# Mutating a minibinder against a DUF6968 protein

The target is a DUF6968 domain-containing protein from Hyphomicrobiales.

Target sequence: MLIATRLITLIQNSNKIQVEVRLFAPIKEEADWICWYEIDWPSARRSSFAAGLDSMQAIYLAQQKIGIDIYMSNHHAKGSIYWQTPNSGYGFPVPKNGRVFLVGEDKIFDG

Starting binder: MVDEKAVDLFVAAYSNSARMMEYLENDPEVYEDLKDHAIDYLDSKGVTDPEEQQEFIDKVVQKIREKLK

In silico complex, binder last:
Amino acid sequence: MLIATRLITLIQNSNKIQVEVRLFAPIKEEADWICWYEIDWPSARRSSFAAGLDSMQAIYLAQQKIGIDIYMSNHHAKGSIYWQTPNSGYGFPVPKNGRVFLVGEDKIFDG
Amino acid sequence: MVDEKAVDLFVAAYSNSARMMEYLENDPEVYEDLKDHAIDYLDSKGVTDPEEQQEFIDKVVQKIREKLK
């Protein structure tokens, strides 16, 4: 079940493409909770998950993993992707050791 | 040459749950997810040699194991 979305903008060949980031409701597995997410890149949909000890942790870790996915992407490296304005950050948390990669408002927002 | 900051970030992404090492060792889909993510990243940085890519992945997995011990 889809519970949250964010639209980010990708610039390709001077065209703006909307990339949807989707977060799904955490699902109880045998030993923990699994929270799936998707990033709908034009080349291929990225689908992955985070695992947590409860549903709250699974959601939090999934958001951190989304942040890592975006910051480690070639699109971020090229500067061709943004959320609200170029270089303003994406509004996702990252783990503490990922703070060195943050730009814009993400530097201020402690994830 | 291995990007240590990137290694550490992948470690953080895949070690925020105490059970993650159990998943990486016992669920092929979890290991393949890490591998695919790392390969996509390394390809984008021009690191395309499969042996070099596997060394990065092995280093990530080993550091996760040490962290979650």

Every structure and outcome below is computed, and none has been confirmed by experiment.

1. Problem: In what direction, if any, would the binder mutations A12F and M20E move predicted binding? Solution: Downward. In the binder's first helix, Ala12 rests against target Pro95, while Phe12 also reaches Leu61, Gln64 and Ile68. In the second helix, Glu20 meets target Phe49, where Met20 had no steady partner. However, binder Arg19, Val30 and Asp33 all lose contacts, so the new side chains may be shifting the whole binder. The starting design remains the incumbent.

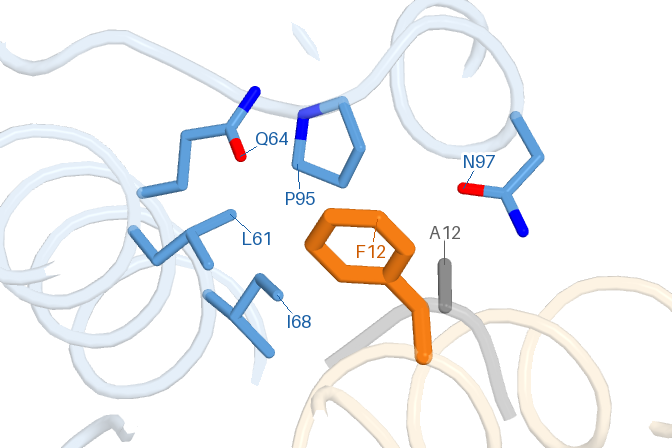
A12F near target Leu61, Gln64, Ile68 and Pro95, with the old side chain gray, the new one orange and target residues blue. Dashes in these pictures mark polar contacts in a single prediction; the text follows the consensus of the predictions, so the two can differ.

2. Problem: Would A12N with H37Y be considered affinity-maturing in the prediction? Solution: No, the pair erodes predicted affinity. His37, in the binder's third helix, hydrogen-bonds to target Arg46 and Asp69, and a longer tyrosine may not fit between them. The variant cannot be placed reliably, so neither mutation can be singled out.

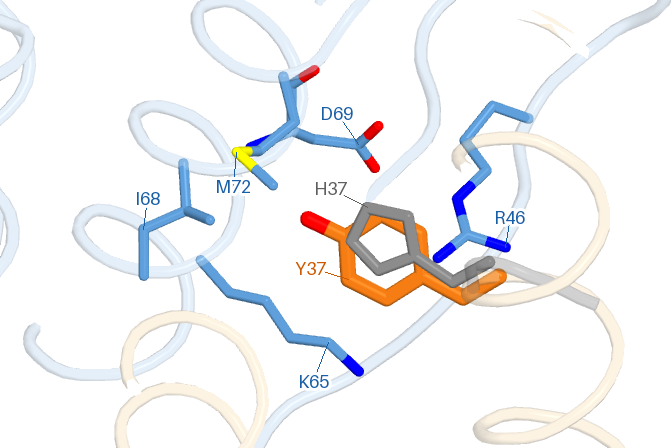
H37Y with target Arg46, Lys65, Ile68, Asp69 and Met72.

3. Problem: Estimate whether A18K improves, impairs, or maintains predicted binding. Solution: Likely maintains. Neither alanine nor lysine makes a lasting target contact from this spot in the binder's second helix, which probably explains why the added length and charge matter so little. The incumbent stays.

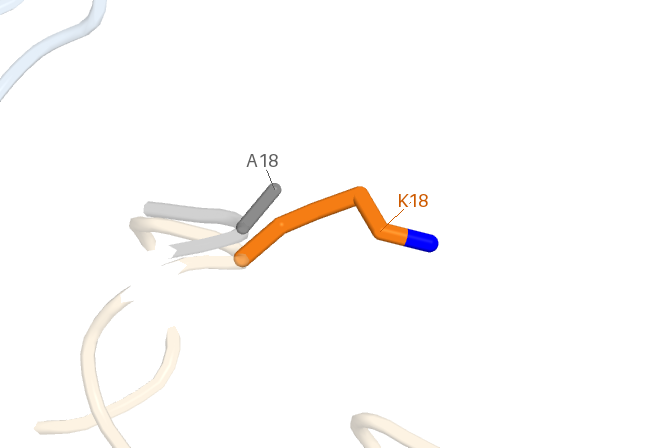
A18K, with no target residue close enough to draw.

4. Problem: If A12R and H37E were made, would modelled binding suffer? Solution: Yes, severely, and the binder's placement becomes uncertain. Glu37 would bring a negative charge to a site beside target Asp69, while Arg12 would need far more room than alanine takes beside target Pro95. Either could be responsible.

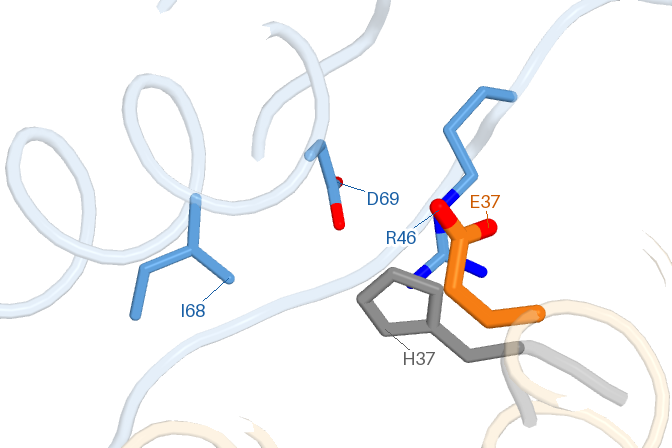
H37E with target Arg46, Ile68 and Asp69.

5. Problem: Describe the change in predicted affinity resulting from A6Q and D33N. Solution: Predicted affinity falls, and no dependable pose emerges. Binder Asp33, in the third helix, forms salt bridges with target Arg46 and Lys65 and a hydrogen bond with Ser48. Asparagine keeps the shape but removes the charge, a plausible cost. Gln6 also adds bulk where alanine only grazes target Met72, so the cause is unresolved.

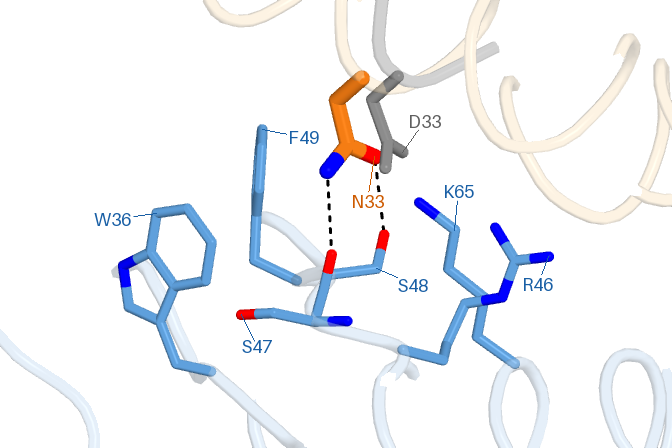
D33N with target Arg46, Ser48, Phe49 and Lys65.

6. Problem: Which way, if at all, would A12S move predicted binding? Solution: It stays put. Binder Ser12 keeps the contact with target Pro95 and adds a hydrogen bond to Asn97. A small polar group evidently fits here, though the bond may only repay the cost of taking the hydroxyl out of water. The incumbent keeps alanine.

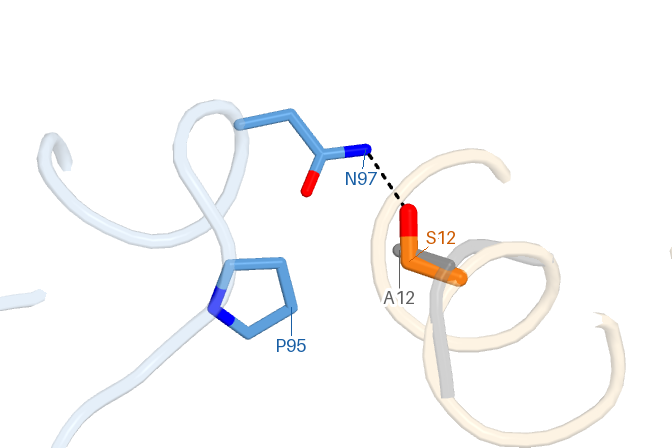
A12S with target Pro95 and Asn97.

7. Problem: Would A6F with N16D count as maturing the computed affinity? Solution: No, the pair erodes it. Both sites lie in the binder's first helix. Asn16 leans on target Leu61, a greasy neighbour for a charged aspartate, and Phe6 may crowd the area near target Met72. Without a trustworthy pose, both explanations are guesses.

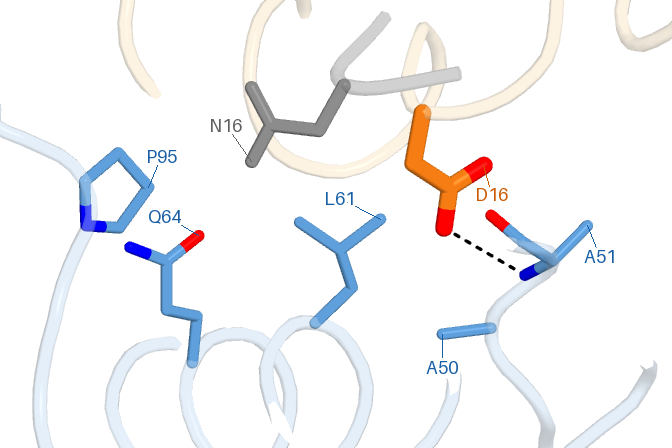
N16D with target Ala51, Leu61, Gln64 and Pro95.

8. Problem: Estimate whether L9D with F10Y improves, impairs, or maintains predicted binding. Solution: Likely impairs, and by a lot. Binder Leu9 sits against a hydrophobic patch of target Ile68, Met72 and Phe101, with binder Phe10 also touching Met72. Burying an aspartate there should be expensive, probably more so than adding tyrosine's hydroxyl. The mutations come together, however, and the variant has no settled position on the target.

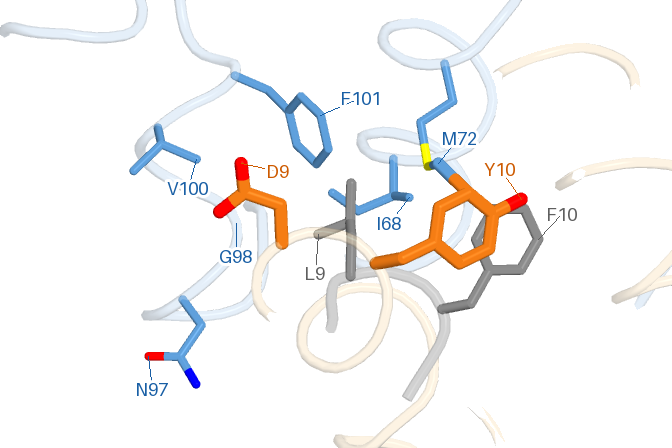
L9D and F10Y with target Ile68, Met72, Val100 and Phe101.

9. Problem: If L9M and H37I were made, would predicted binding suffer? Solution: No, it would actually improve. Flexible Met9 keeps leucine's partners and extends to target Pro95 and Gly98. Ile37 gives up histidine's hydrogen bonds but stays against target Arg46 and Asp69 and reaches Met72. Binder Lys5 also settles against target Val100 and Phe101. Broader nonpolar packing seems to outweigh the lost bonds, though the credit cannot be divided. Both mutations enter the new incumbent.

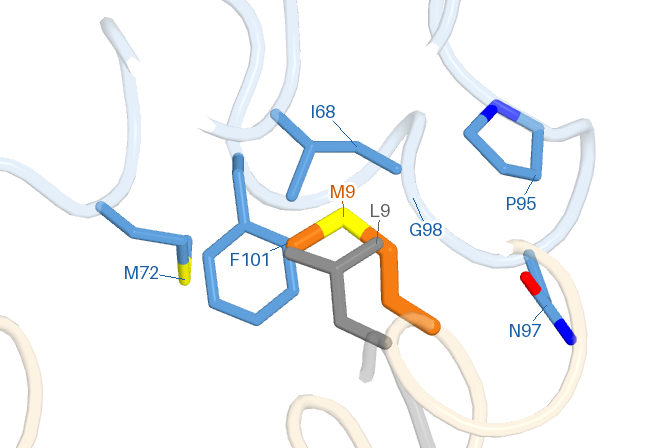
L9M with target Ile68, Met72, Pro95, Gly98 and Phe101.

10. Problem: Describe the change in predicted affinity resulting from K5A. Solution: Predicted affinity holds steady. Near the start of the binder's first helix, Lys5 lies against target Val100 and Phe101, whereas alanine retains only Phe101. The long side chain appears to contribute little. The incumbent is unchanged.

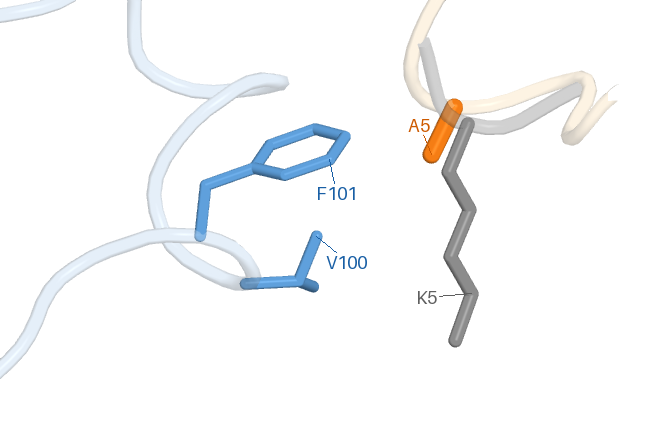
K5A with target Val100 and Phe101.

11. Problem: In what direction, if any, would A12D move modelled binding? Solution: Upward. Binder Asp12 keeps the contact with target Pro95 and hydrogen-bonds to both the side chain and backbone of Asn97. Binder Asp8 loses its own hydrogen bond to Asn97 but now nestles against it, as does Met9. A short carboxylate is well suited to accepting a bond from a backbone NH, which may be its advantage over serine. A12D joins the incumbent.

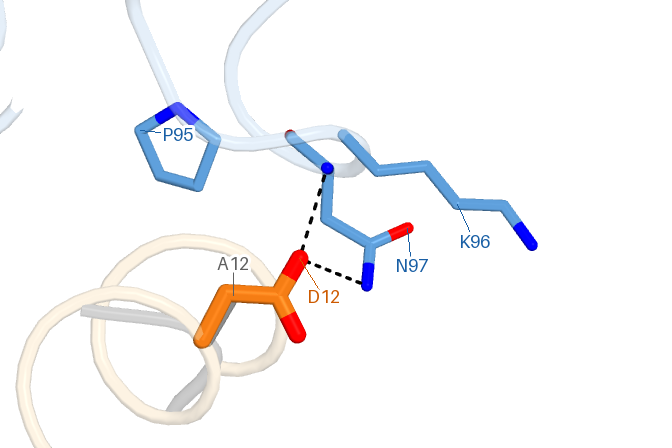
A12D with target Pro95, Lys96 and Asn97.

12. Problem: Would A13E with N16S be predicted to mature affinity? Solution: No, predicted affinity stays flat. Binder Ala13 only brushes target Ile68 and Pro95, while Glu13 lies against Lys65 without forming a salt bridge. Ser16 still touches target Leu61 but lacks asparagine's hydrogen bond to Gln64. A gain and a loss may cancel, or both may be minor. Neither mutation is kept.

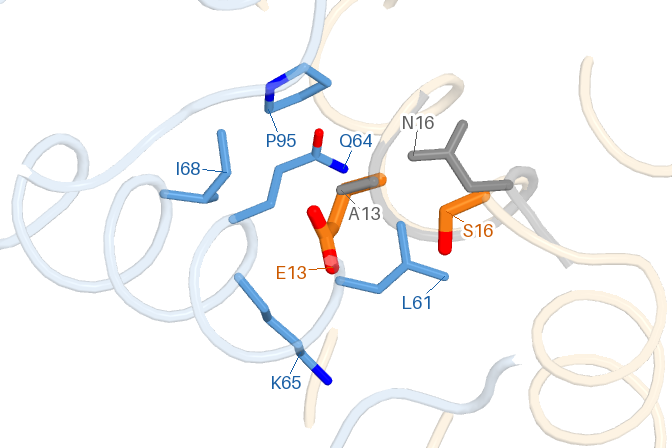
A13E and N16S with target Leu61, Gln64, Lys65, Ile68 and Pro95.

13. Problem: Estimate whether Y14A with D33A improves, impairs, or maintains computed binding. Solution: Likely impairs, heavily, and the model no longer finds a convincing pose. Binder Tyr14 rests on target Lys65, and binder Asp33 pairs with that same lysine and Arg46. Alanines can supply neither the broad ring nor the charge. This fits the drop in the variant carrying D33N, although position 33 changes alone in neither.

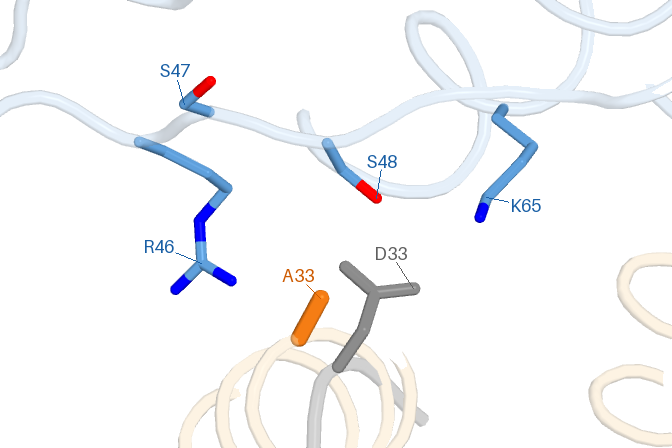
D33A with target Arg46, Ser47, Ser48 and Lys65.

14. Problem: If K5A and R19Q were made, would predicted binding suffer? Solution: No, it would improve. Binder Arg19 touches target Ala31 and forms a salt bridge with Asp32. Gln19 gives up that bridge but fits against Asp32, Ala51, Gly52 and Leu53, hydrogen-bonding to the Leu53 backbone. Ala5 makes only glancing contacts. Because K5A alone was neutral on an earlier incumbent, glutamine is the likelier source of the gain. Both mutations carry forward.

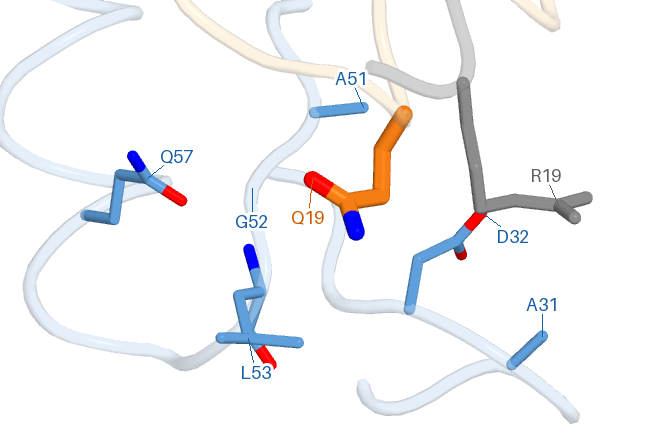
R19Q with target Ala31, Asp32, Ala51, Gly52 and Leu53.

15. Problem: Describe the change in predicted affinity resulting from A13E and Q19R. Solution: Predicted affinity falls. Binder Arg19 returns to target Ala31 and Asp32, abandoning the bond to the Leu53 backbone. Nearby, binder Asn16 and Ser17 lose their hydrogen bonds to target Gln64 and Ala51. Glu13 meets target Lys65 and Ile68. The loosening around position 19 points to arginine, but glutamate may share the cost.

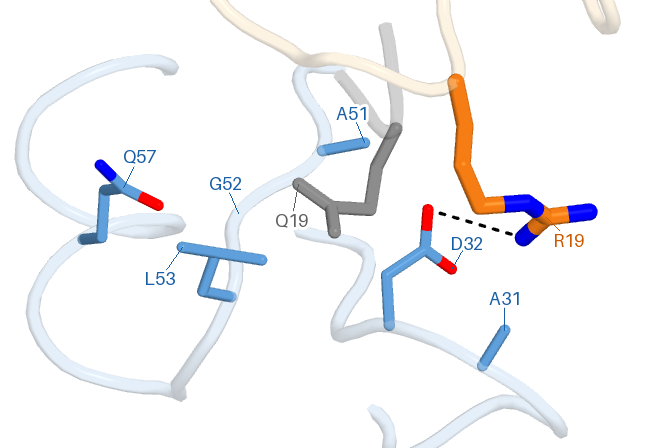
Q19R with target Ala31, Asp32, Ala51, Gly52 and Leu53.

16. Problem: Which way, if at all, would A6K move predicted binding? Solution: Sharply downward. Where binder Ala6 just skims target Phe101, lysine presses against Met72 and Phe101 and hydrogen-bonds to the Tyr71 backbone. Meanwhile, binder Asp12 and Gln19 lose their bonds to the backbones of target Asn97 and Leu53. The long side chain may lever the binder out of place, consistent with the declines in variants carrying glutamine or phenylalanine here.

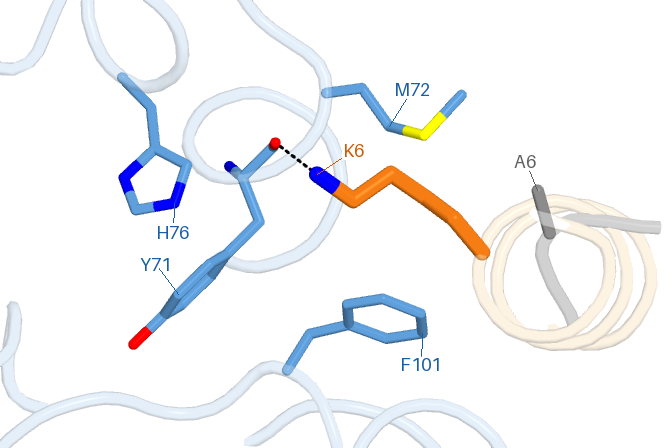
A6K with target Tyr71, Met72, His76 and Phe101.

17. Problem: Would Y23R be considered affinity-maturing in the model? Solution: No, modelled affinity stays flat. Tyr23, in the binder's second helix, hydrogen-bonds to target Asp32 and covers Ile34, Phe49 and Ala51. Arginine keeps the Phe49 contact and forms a salt bridge with Asp32, apparently an even trade for the lost packing. The incumbent retains tyrosine.

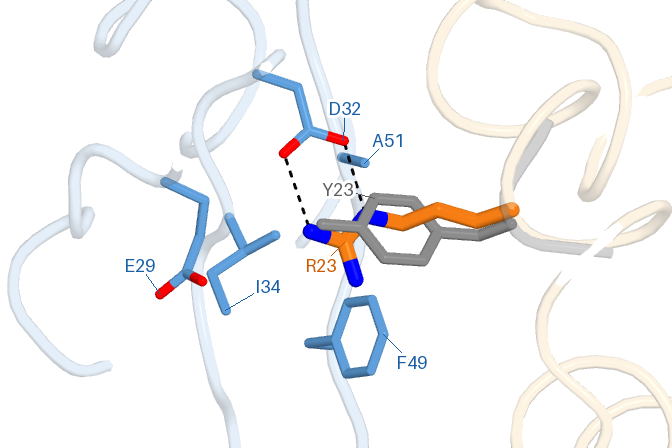
Y23R with target Asp32, Ile34, Phe49 and Ala51.

18. Problem: Estimate whether Q19R with Y23R improves, impairs, or maintains predicted binding. Solution: Likely impairs. Binder Arg23 makes the same contacts as in the previous, neutral variant, which implicates Q19R. Arg19 keeps glutamine's neighbours this time but lacks the hydrogen bond to the backbone of target Leu53. That bond seems to matter more than proximity alone, though two arginines near target Asp32 may also repel each other.

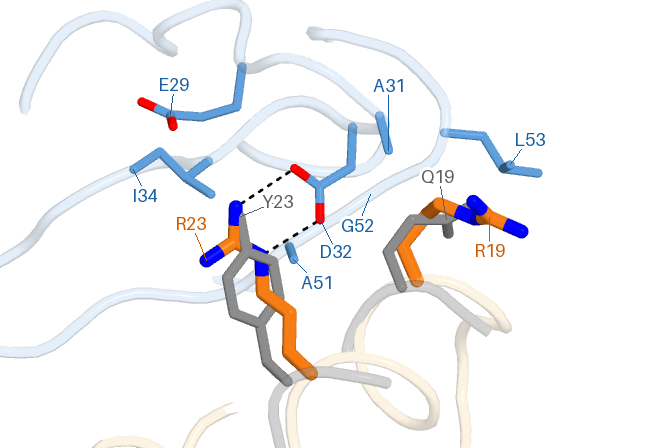
Q19R and Y23R with target Asp32, Ile34, Ala51, Gly52 and Leu53.

19. Problem: If D12I were made, would computed binding suffer? Solution: Yes, greatly. Binder Ile12 still touches target Pro95 and Asn97 and adds Ile68, but its side chain cannot form hydrogen bonds. Binder Asp8 and Met9 lose contact with Asn97, and Gln19 loses its bond to target Leu53. Lost polar anchoring and branched bulk probably both contribute, since little alanine is tolerated here without such bonds.

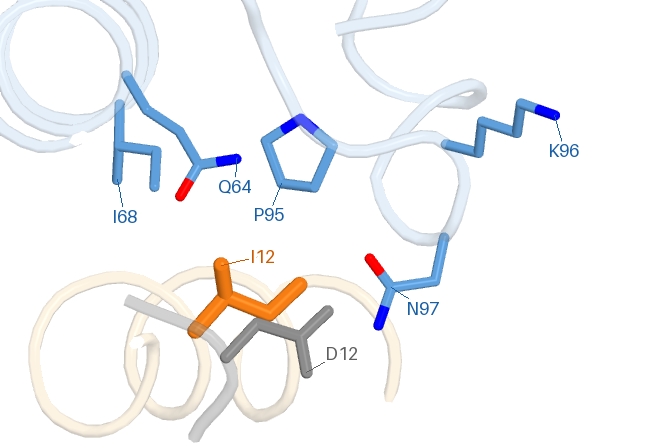
D12I with target Gln64, Ile68, Pro95, Lys96 and Asn97.

The best design is variant 14, which carries K5A, L9M, A12D, R19Q and H37I. It has a confidently modelled interface and is predicted to bind far better than the starting design.

Final binder: MVDEAAVDMFVDAYSNSAQMMEYLENDPEVYEDLKDIAIDYLDSKGVTDPEEQQEFIDKVVQKIREKLK

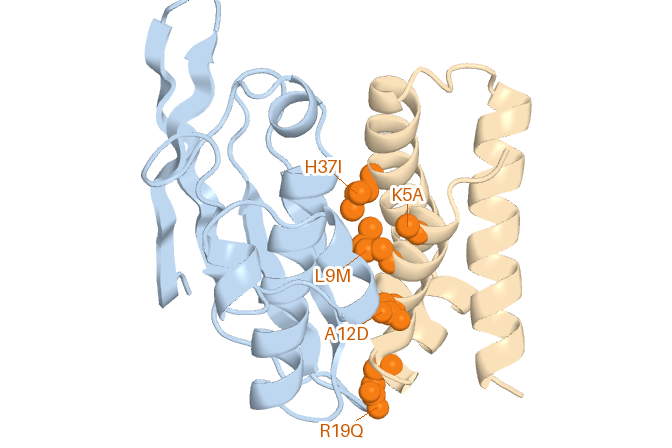
The final complex, with the target pale blue, the binder pale orange and side chains that differ from the start shown as orange spheres.

The predictions favor a binder that covers the target's hydrophobic patch at Ile68, Met72 and Phe101 with nonpolar side chains. Methionine at binder position 9 and isoleucine at 37 serve well together, supported by Phe10 and Tyr41 against target Met72.

Around that patch, the predictions favor well-placed polar groups. Aspartate at binder position 12 holds target Asn97, and glutamine at 19 reaches the backbone of target Leu53. Binder Asp33 pairs with target Arg46 and Lys65, and Tyr14 lies along that lysine, although the evidence for these two comes only from double mutants. Position 23 accepts tyrosine or arginine facing target Asp32 and Phe49, while positions 5 and 18 tolerate either alanine or lysine.

The models argue against enlarging position 6, putting a bulky hydrophobic residue at 12 or restoring arginine at 19. Less directly, they discourage negative charge at 9 or 37 and removing it at 33. On this target, extra contacts appear to be of little use when they disturb the hydrogen bonds to Asn97 and Leu53.